Researcher: The target is a JAB domain-containing protein from Pseudomonas aeruginosa.

Target sequence: MMAPRMRASTRAATRRDEDLLVQRAIAVLERRMFRHGQDLLCPRRLRQYLRLRLVGKCEEVFAAVFLDAQCRAFAFETLFRGTVNAAPMYARVVVKRALRHNAVGVVVAHNHPSGLATPSQADIAATRQLKAALNLVDIELLDHFVIGRGEPFSIFDAQLL

Starting minibinder: MRRITLEDLTAEFREKYRNYGGSASASYWRRVARAIEKAGRRHGVSEDDLAEFRRRAEDIISQ

Predicted starting complex, target first:
Amino acid sequence: MMAPRMRASTRAATRRDEDLLVQRAIAVLERRMFRHGQDLLCPRRLRQYLRLRLVGKCEEVFAAVFLDAQCRAFAFETLFRGTVNAAPMYARVVVKRALRHNAVGVVVAHNHPSGLATPSQADIAATRQLKAALNLVDIELLDHFVIGRGEPFSIFDAQLL
Amino acid sequence: MRRITLEDLTAEFREKYRNYGGSASASYWRRVARAIEKAGRRHGVSEDDLAEFRRRAEDIISQ
Repeated sequence: MMAPRMRASTRAATRRDEDLLVQRAIAVLERRMFRHGQDLLCPRRLRQYLRLRLVGKCEEVFAAVFLDAQCRAFAFETLFRGTVNAAPMYARVVVKRALRHNAVGVVVAHNHPSGLATPSQADIAATRQLKAALNLVDIELLDHFVIGRGEPFSIFDAQLL
Repeated sequence: MRRITLEDLTAEFREKYRNYGGSASASYWRRVARAIEKAGRRHGVSEDDLAEFRRRAEDIISQ
């Protein structure tokens, strides 16, 4: 019992230590991104943050980062879990939350549990609809990142809209 | 209460671009400029001033 419990306890302790490290990294990135007066938009830190929050998840997670009038990231929200092909549902929820935050800009991201960062046609269509919906209320969609293994894929920089 | 001006929008964009311009594409920075423009519109900046802001932002990006 002790030998198996020691191995299980050692693995649980190692996983707990790894989880703590991830949480500390998230806290550092959030401090850098959300700090008032010094929270300047930095695309590299934003990509790192989104990657850290979304990589390795067992299901698709769709999330948004909201930007204030100085284009500083000030809030992160997970909006959907599981496979989502309902573009109107994406846009309605994102617009509602962006208005609630009084955001002028939004960055969205989702992960592919497969590890492939290539966007689907449904991802592209949903992004186009979301961009149009946000524009109607004077909010800029700055990007949509797809998170897999490796570097986040930017739908906007790939010119897929 | 101080009104937001064309010079305020220009300074905001220039500061961000100075600090982070090399870390993203020109297309990204045009989207940032559009976000700042939209913030200006919310705060009552005239469309003439917003058009000038767009021109100034493009000049900064294209340098």

Modeller: All structures and outcomes here are computed, not measured, with each effect found by comparing predicted interfaces.

Researcher: What does Arg31 to Lys do, in the binder's second helix?

Modeller: Computed binding goes down sharply, with no reliable pose. Arg31 forms salt bridges with the target's Asp143 and Asp157, hydrogen-bonds to Leu142's backbone, and lies against Leu142 and Phe156. Lysine keeps the charge but probably cannot span these partners like arginine's broad, flat tip.

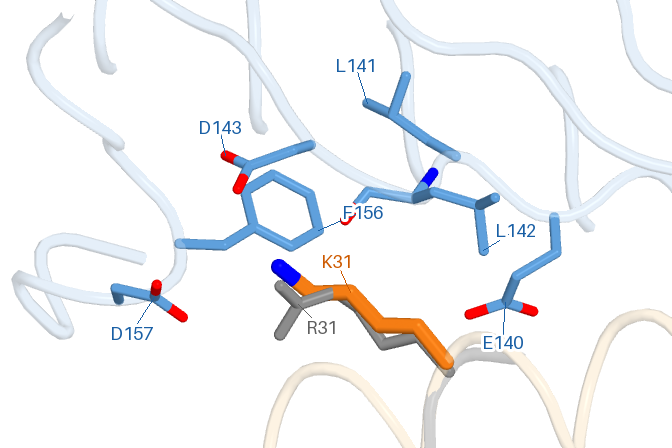
Arg31 to Lys, overlaid on the starting pose near Asp143 and Asp157, with the old side chain gray, the new orange and target residues blue. Only one of the repeated predictions is pictured each time, with dashes for its possible hydrogen bonds; only those that persist from model to model count as bonds in the text.

Researcher: And Arg31 to Glu?

Modeller: It also falls far behind in the prediction, without a dependable pose. An acid facing the target's two aspartates would presumably be repelled.

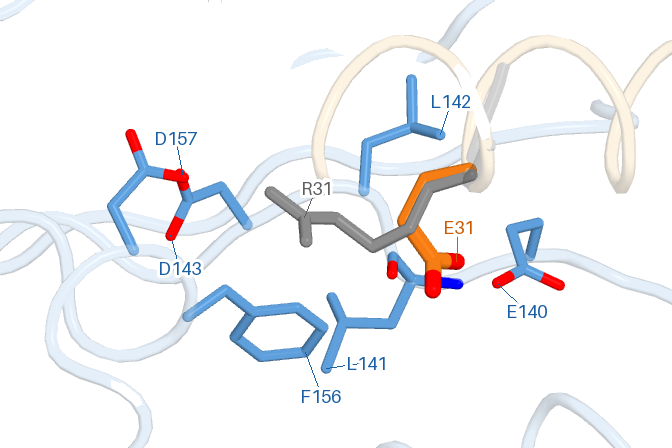
Arg31 to Glu, overlaid near the target's Asp143 and Asp157.

Researcher: What about Lys16 to Arg, in the first helix, with Tyr28 to Leu, in the second?

Modeller: The pair is predicted to weaken binding greatly. Originally, Lys16 hydrogen-bonds to the target's Gln70 backbone and touches Cys71, while Tyr28 rests on Pro43. The variant's placement is too uncertain to blame either substitution.

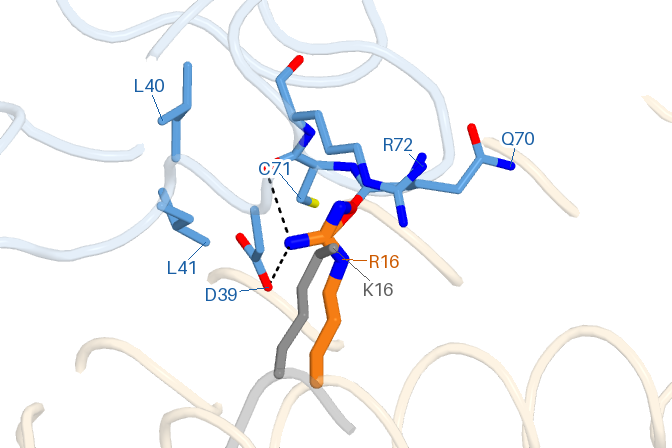
Lys16 to Arg beside the target's Gln70 and Cys71.

Researcher: Suppose we combine Arg31 to Asp and Arg34 to Glu.

Modeller: Expect a much weaker binder, again with no trustworthy pose. Arg34 normally pairs with the target's Glu140, so both substitutions probably turn attraction into repulsion.

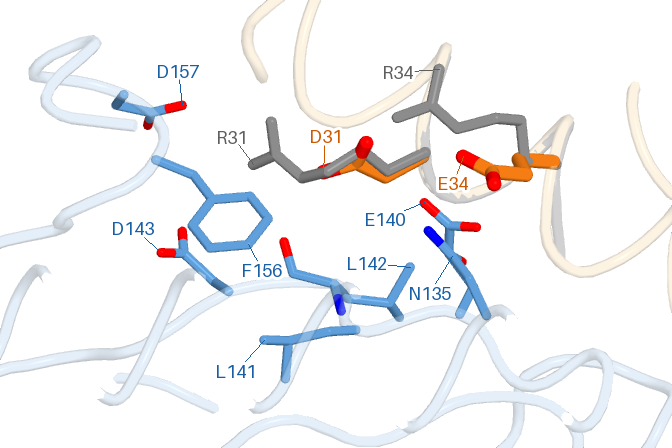
Arg31 to Asp and Arg34 to Glu, overlaid near the target's Glu140, Asp143 and Asp157.

Researcher: How about Tyr20 to Leu with Ser23 to Phe, in the first helix?

Modeller: Computed binding goes down. Tyr20 covers the target's Leu40, Leu41 and Cys42, whereas the smaller leucine misses Leu40. Phe23, like serine, only grazes the target, so its bulk apparently offers little compensation.

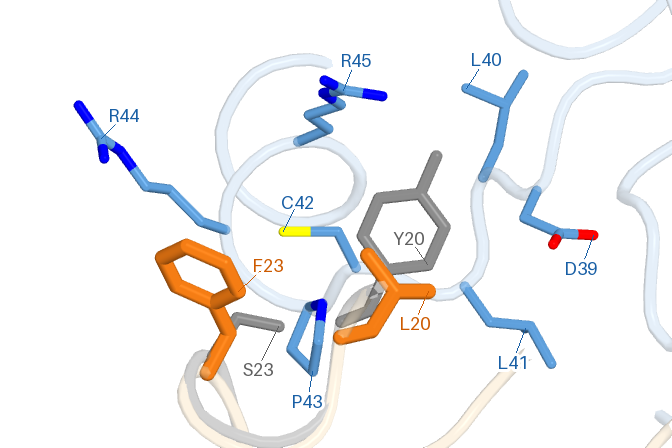
Tyr20 to Leu and Ser23 to Phe along the target's Leu40 to Arg44.

Researcher: What happens with Arg42 to Glu, in the second helix?

Modeller: It comes out far behind in the prediction. Arg42 hydrogen-bonds to the target's backbone at Asn102, Ala103 and Asp138. Glutamate makes no lasting contact, probably because it cannot donate hydrogen bonds to backbone carbonyls.

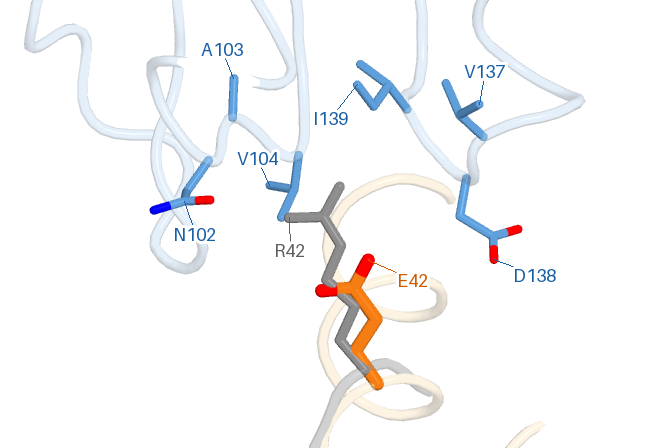
Arg42 to Glu near the target's Asn102, Ala103 and Asp138.

Researcher: And Ser23 to Val with Arg31 to Tyr?

Modeller: Predicted binding drops steeply, and no convincing pose emerges. Tyrosine cannot replace Arg31's salt bridges, a plausible cause, though valine's share is unknown.

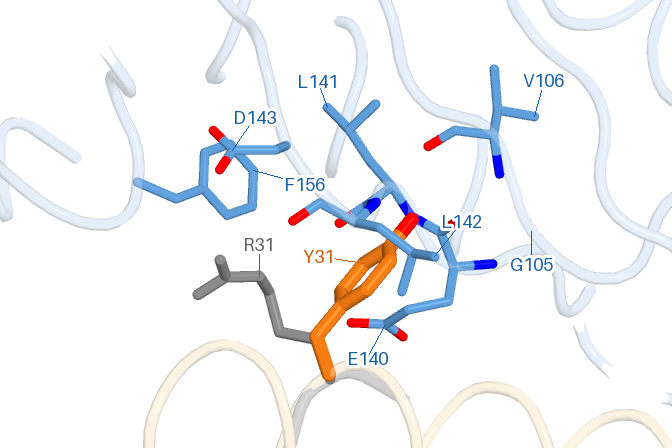
Arg31 to Tyr, overlaid near the target's Leu142, Asp143 and Phe156.

Researcher: What does Tyr28 to Ala do?

Modeller: It is predicted to weaken binding greatly. The ring's contact with the target's Pro43 disappears, and alanine merely brushes Asp157. The binder's Tyr20 also loses the target's Leu41, suggesting the ring supports neighbouring packing.

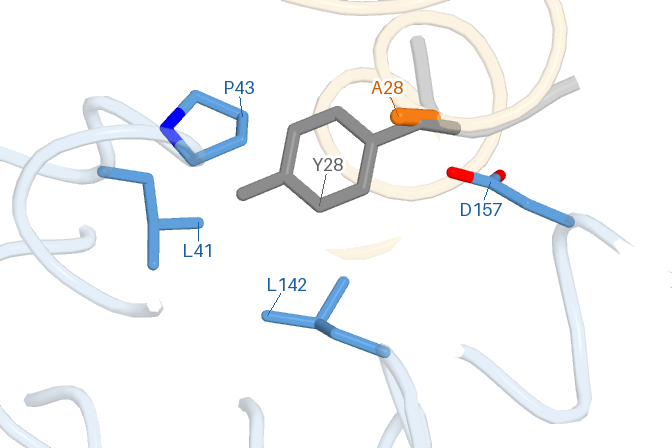
Tyr28 to Ala near the target's Leu41 and Pro43.

Researcher: What about Ala35 to His, in the second helix?

Modeller: That is expected to be a weaker binder. Alanine touches only the target's Glu140; histidine adds Leu67, Cys71, Val104 and a hydrogen bond to Asp68's backbone. However, the binder's Glu12, Ala39 and Arg42 each lose a contact, so the rigid, polar ring may fit awkwardly.

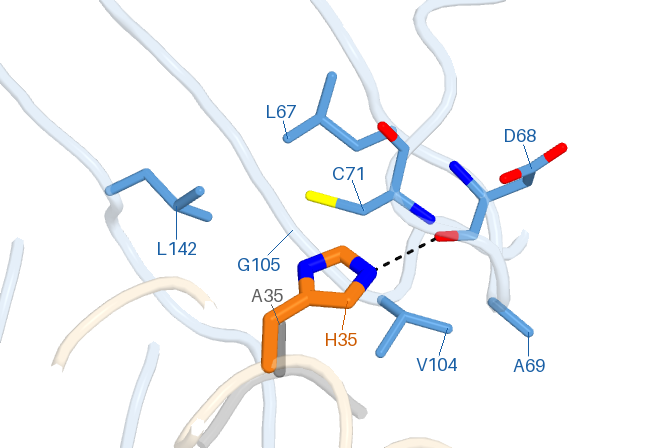
Ala35 to His among the target's Leu67, Asp68, Cys71 and Val104.

Researcher: And Ala35 to Met?

Modeller: Computed binding goes up, making this the working design. Methionine retains the target's Glu140 and reaches Leu67, Cys71, Val104, Gly105 and Leu142. A flexible, nonpolar chain seems to suit this largely hydrophobic pocket, even though the binder's Lys16 loses its hydrogen bond.

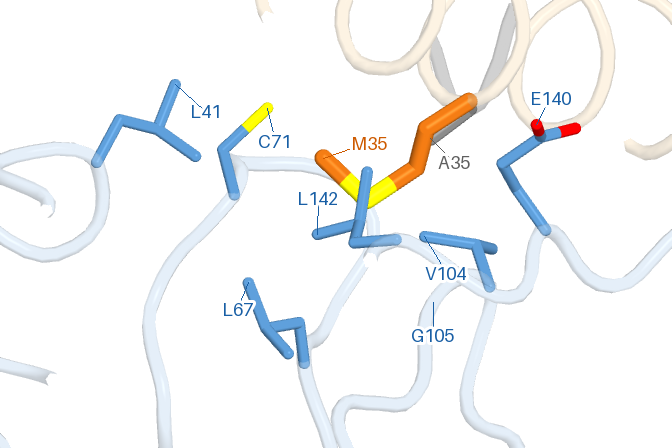
Ala35 to Met among the target's Leu67, Val104 and Leu142.

Researcher: From there, what about Ser23 to Asp with Ala39 to Gly, in the second helix?

Modeller: The pair comes out ahead in the prediction and is carried forward. Asp23 settles against the target's Pro43, which serine only skimmed, and the binder's Trp29 joins it. Gly39 gives up most of alanine's contact with the target's Ala69 and Val104. Better packing around Pro43 may explain the gain, but neither substitution is isolated.

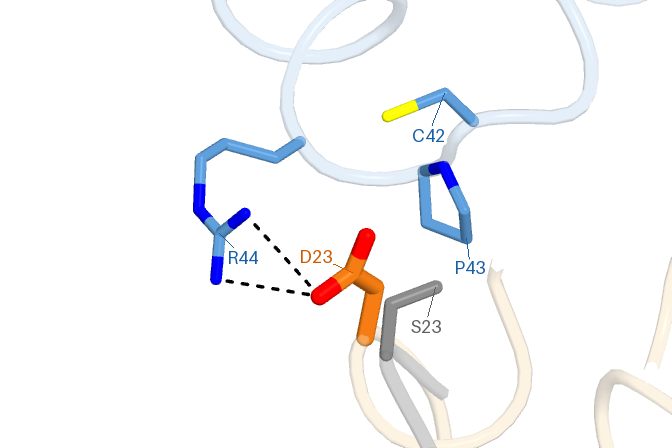
Ser23 to Asp beside the target's Pro43 and Arg44.

Researcher: And Glu12 to Leu with Lys16 to Asn, both in the first helix?

Modeller: They are predicted to strengthen binding and join the working design. Leu12 rests on the target's Gln70 and Cys71, which glutamate hardly reached. Lys16 simply leaned on the target's Leu41; Asn16 hydrogen-bonds to its backbone and touches Leu40 and Cys71. Together they probably seat this helix more closely.

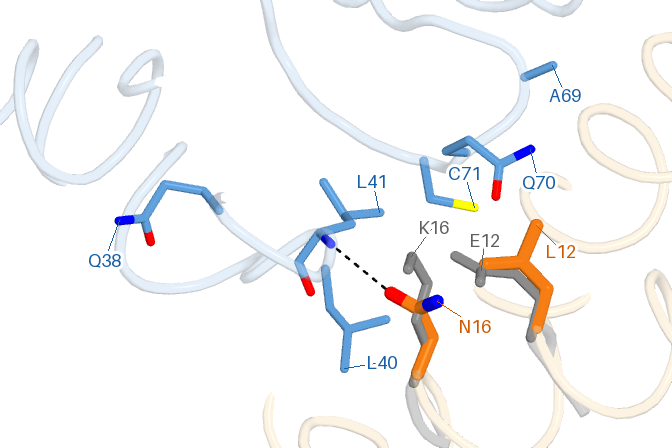
Glu12 to Leu and Lys16 to Asn near the target's Leu41, Gln70 and Cys71.

Researcher: What follows from Tyr28 to Val with Lys38 to Ser, in the second helix?

Modeller: Computed binding goes down sharply. Valine largely gives up tyrosine's packing on the target's Leu41, Pro43 and Leu142. Serine loses lysine's salt bridge to Glu140 and hydrogen bond to Asn135. Both seem too short, and the binder's Arg31 loses its salt bridges too.

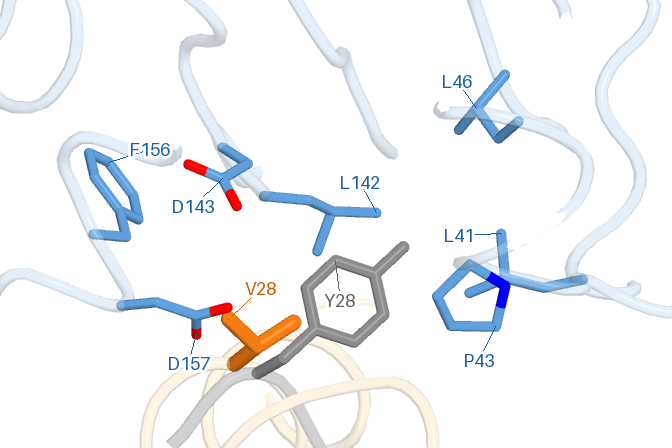
Tyr28 to Val near the target's Leu41, Pro43 and Leu142.

Researcher: How does Met35 to Ser fare?

Modeller: It falls behind in the prediction. Serine touches only the target's Glu140, vacating the pocket, which supports the idea that methionine's nonpolar bulk helps.

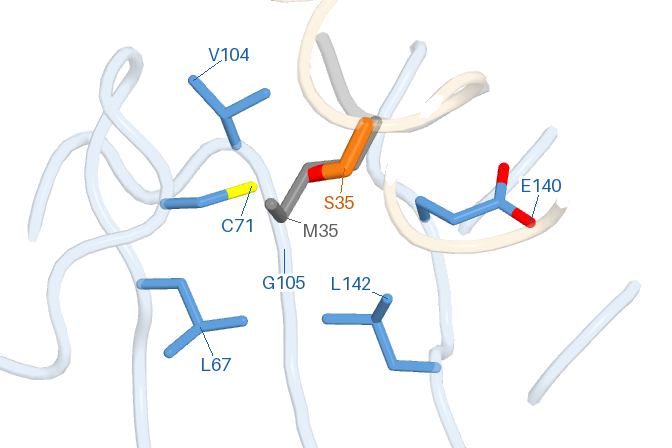
Met35 to Ser near the target's Leu67, Val104 and Glu140.

Researcher: And Leu12 to Val?

Modeller: Computed binding is about unchanged, so leucine stays. Valine keeps the target's Gln70 but loses Cys71, suggesting that contact is dispensable. Asn16's backbone hydrogen bond also goes, while the binder's Arg42 gains hydrogen bonds that may compensate.

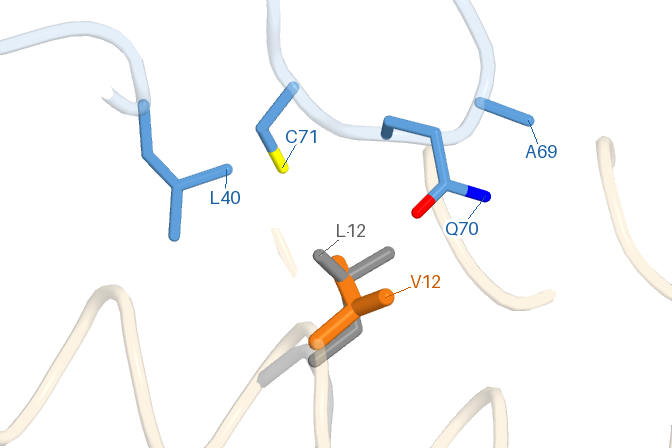
Leu12 to Val beside the target's Gln70 and Cys71.

Researcher: What about Arg31 to Asn with Ile36 to Thr, in the same helix?

Modeller: The pair is predicted to weaken binding. Asparagine keeps the target's Leu142 backbone bond and Phe156 contact but loses both salt bridges. Threonine drops isoleucine's contact with Cys71. Either loss could matter. A pose survives without Arg31 here, perhaps helped by the substitutions already adopted.

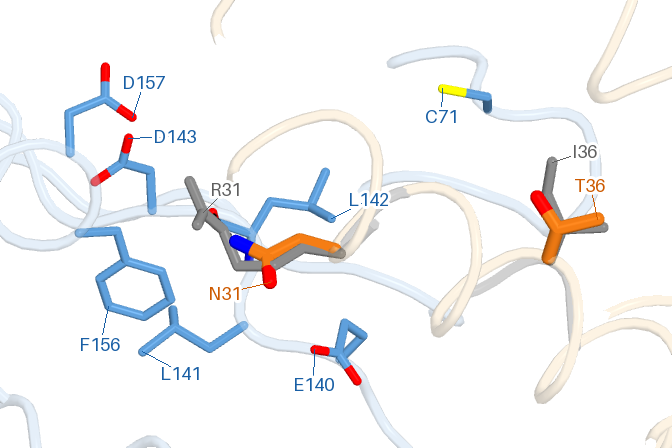
Arg31 to Asn and Ile36 to Thr near the target's Cys71, Leu142 and Asp143.

Researcher: And Met35 to Ile with Lys38 to Pro?

Modeller: That is expected to be a far weaker binder. Isoleucine keeps the pocket contacts except the target's Leu67. Proline loses nearly all of lysine's contacts and may distort the helix, making it the likelier, though unproven, cause.

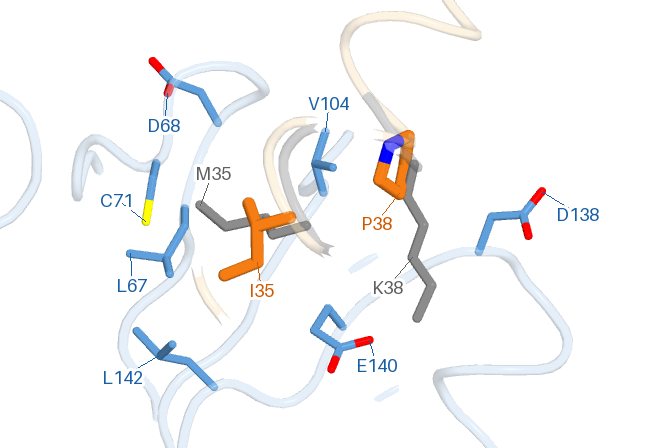
Met35 to Ile and Lys38 to Pro near the target's Leu67, Asp138 and Glu140.

Researcher: What about Leu12 to Tyr with Lys38 to Leu?

Modeller: Computed binding goes down. Tyrosine trades the target's Gln70 for Asp39, hydrogen-bonding to its backbone. Leu38 still touches Asp138 and Ile139 but cannot form lysine's bonds to Asn135 and Glu140. The binder's Asn16 also loses contacts, so either substitution could be responsible.

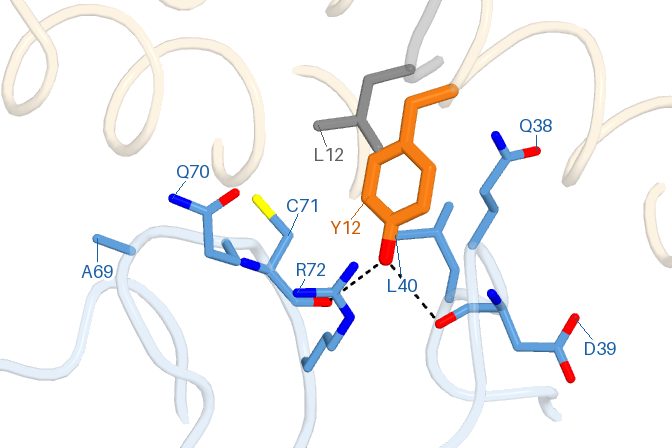
Leu12 to Tyr near the target's Asp39, Gln70 and Cys71.

Researcher: Which design is best overall?

Modeller: The one combining Ala35 to Met, Ser23 to Asp, Ala39 to Gly, Glu12 to Leu and Lys16 to Asn. It is predicted to bind far more strongly than the start, with a confidently modelled interface.

Its sequence: MRRITLEDLTALFRENYRNYGGDASASYWRRVARMIEKGGRRHGVSEDDLAEFRRRAEDIISQ

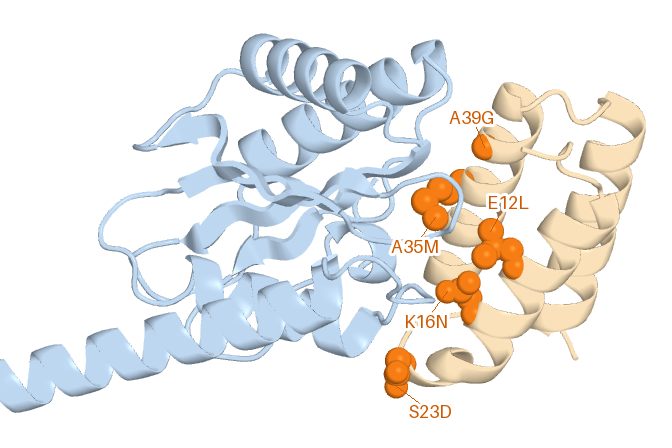
The final complex, with the target pale blue, the binder pale orange and substituted side chains as orange spheres.

Researcher: So what does this target want from a binder?

Modeller: The predictions favor a second helix carrying Arg31 against the target's Asp143 and Asp157, and Arg42 against the backbone around Asn102. Tyr28 supplies a large ring over Pro43, and Met35 a flexible, nonpolar filling beside Leu67 and Val104. Arg34 and Lys38 complement Glu140, though both were changed only in pairs.

On the first helix, also judging from paired substitutions, they favor Tyr20 and Asn16 along the target's Leu40 to Cys42, and Asp23, which ends up forming a salt bridge with Arg44. Position 12 accepts leucine or valine.

They disfavor acids at binder positions 31 and 42, even lysine at 31, small residues at 28, and histidine or serine at 35. Extra contacts at one position may not pay if its neighbours lose theirs.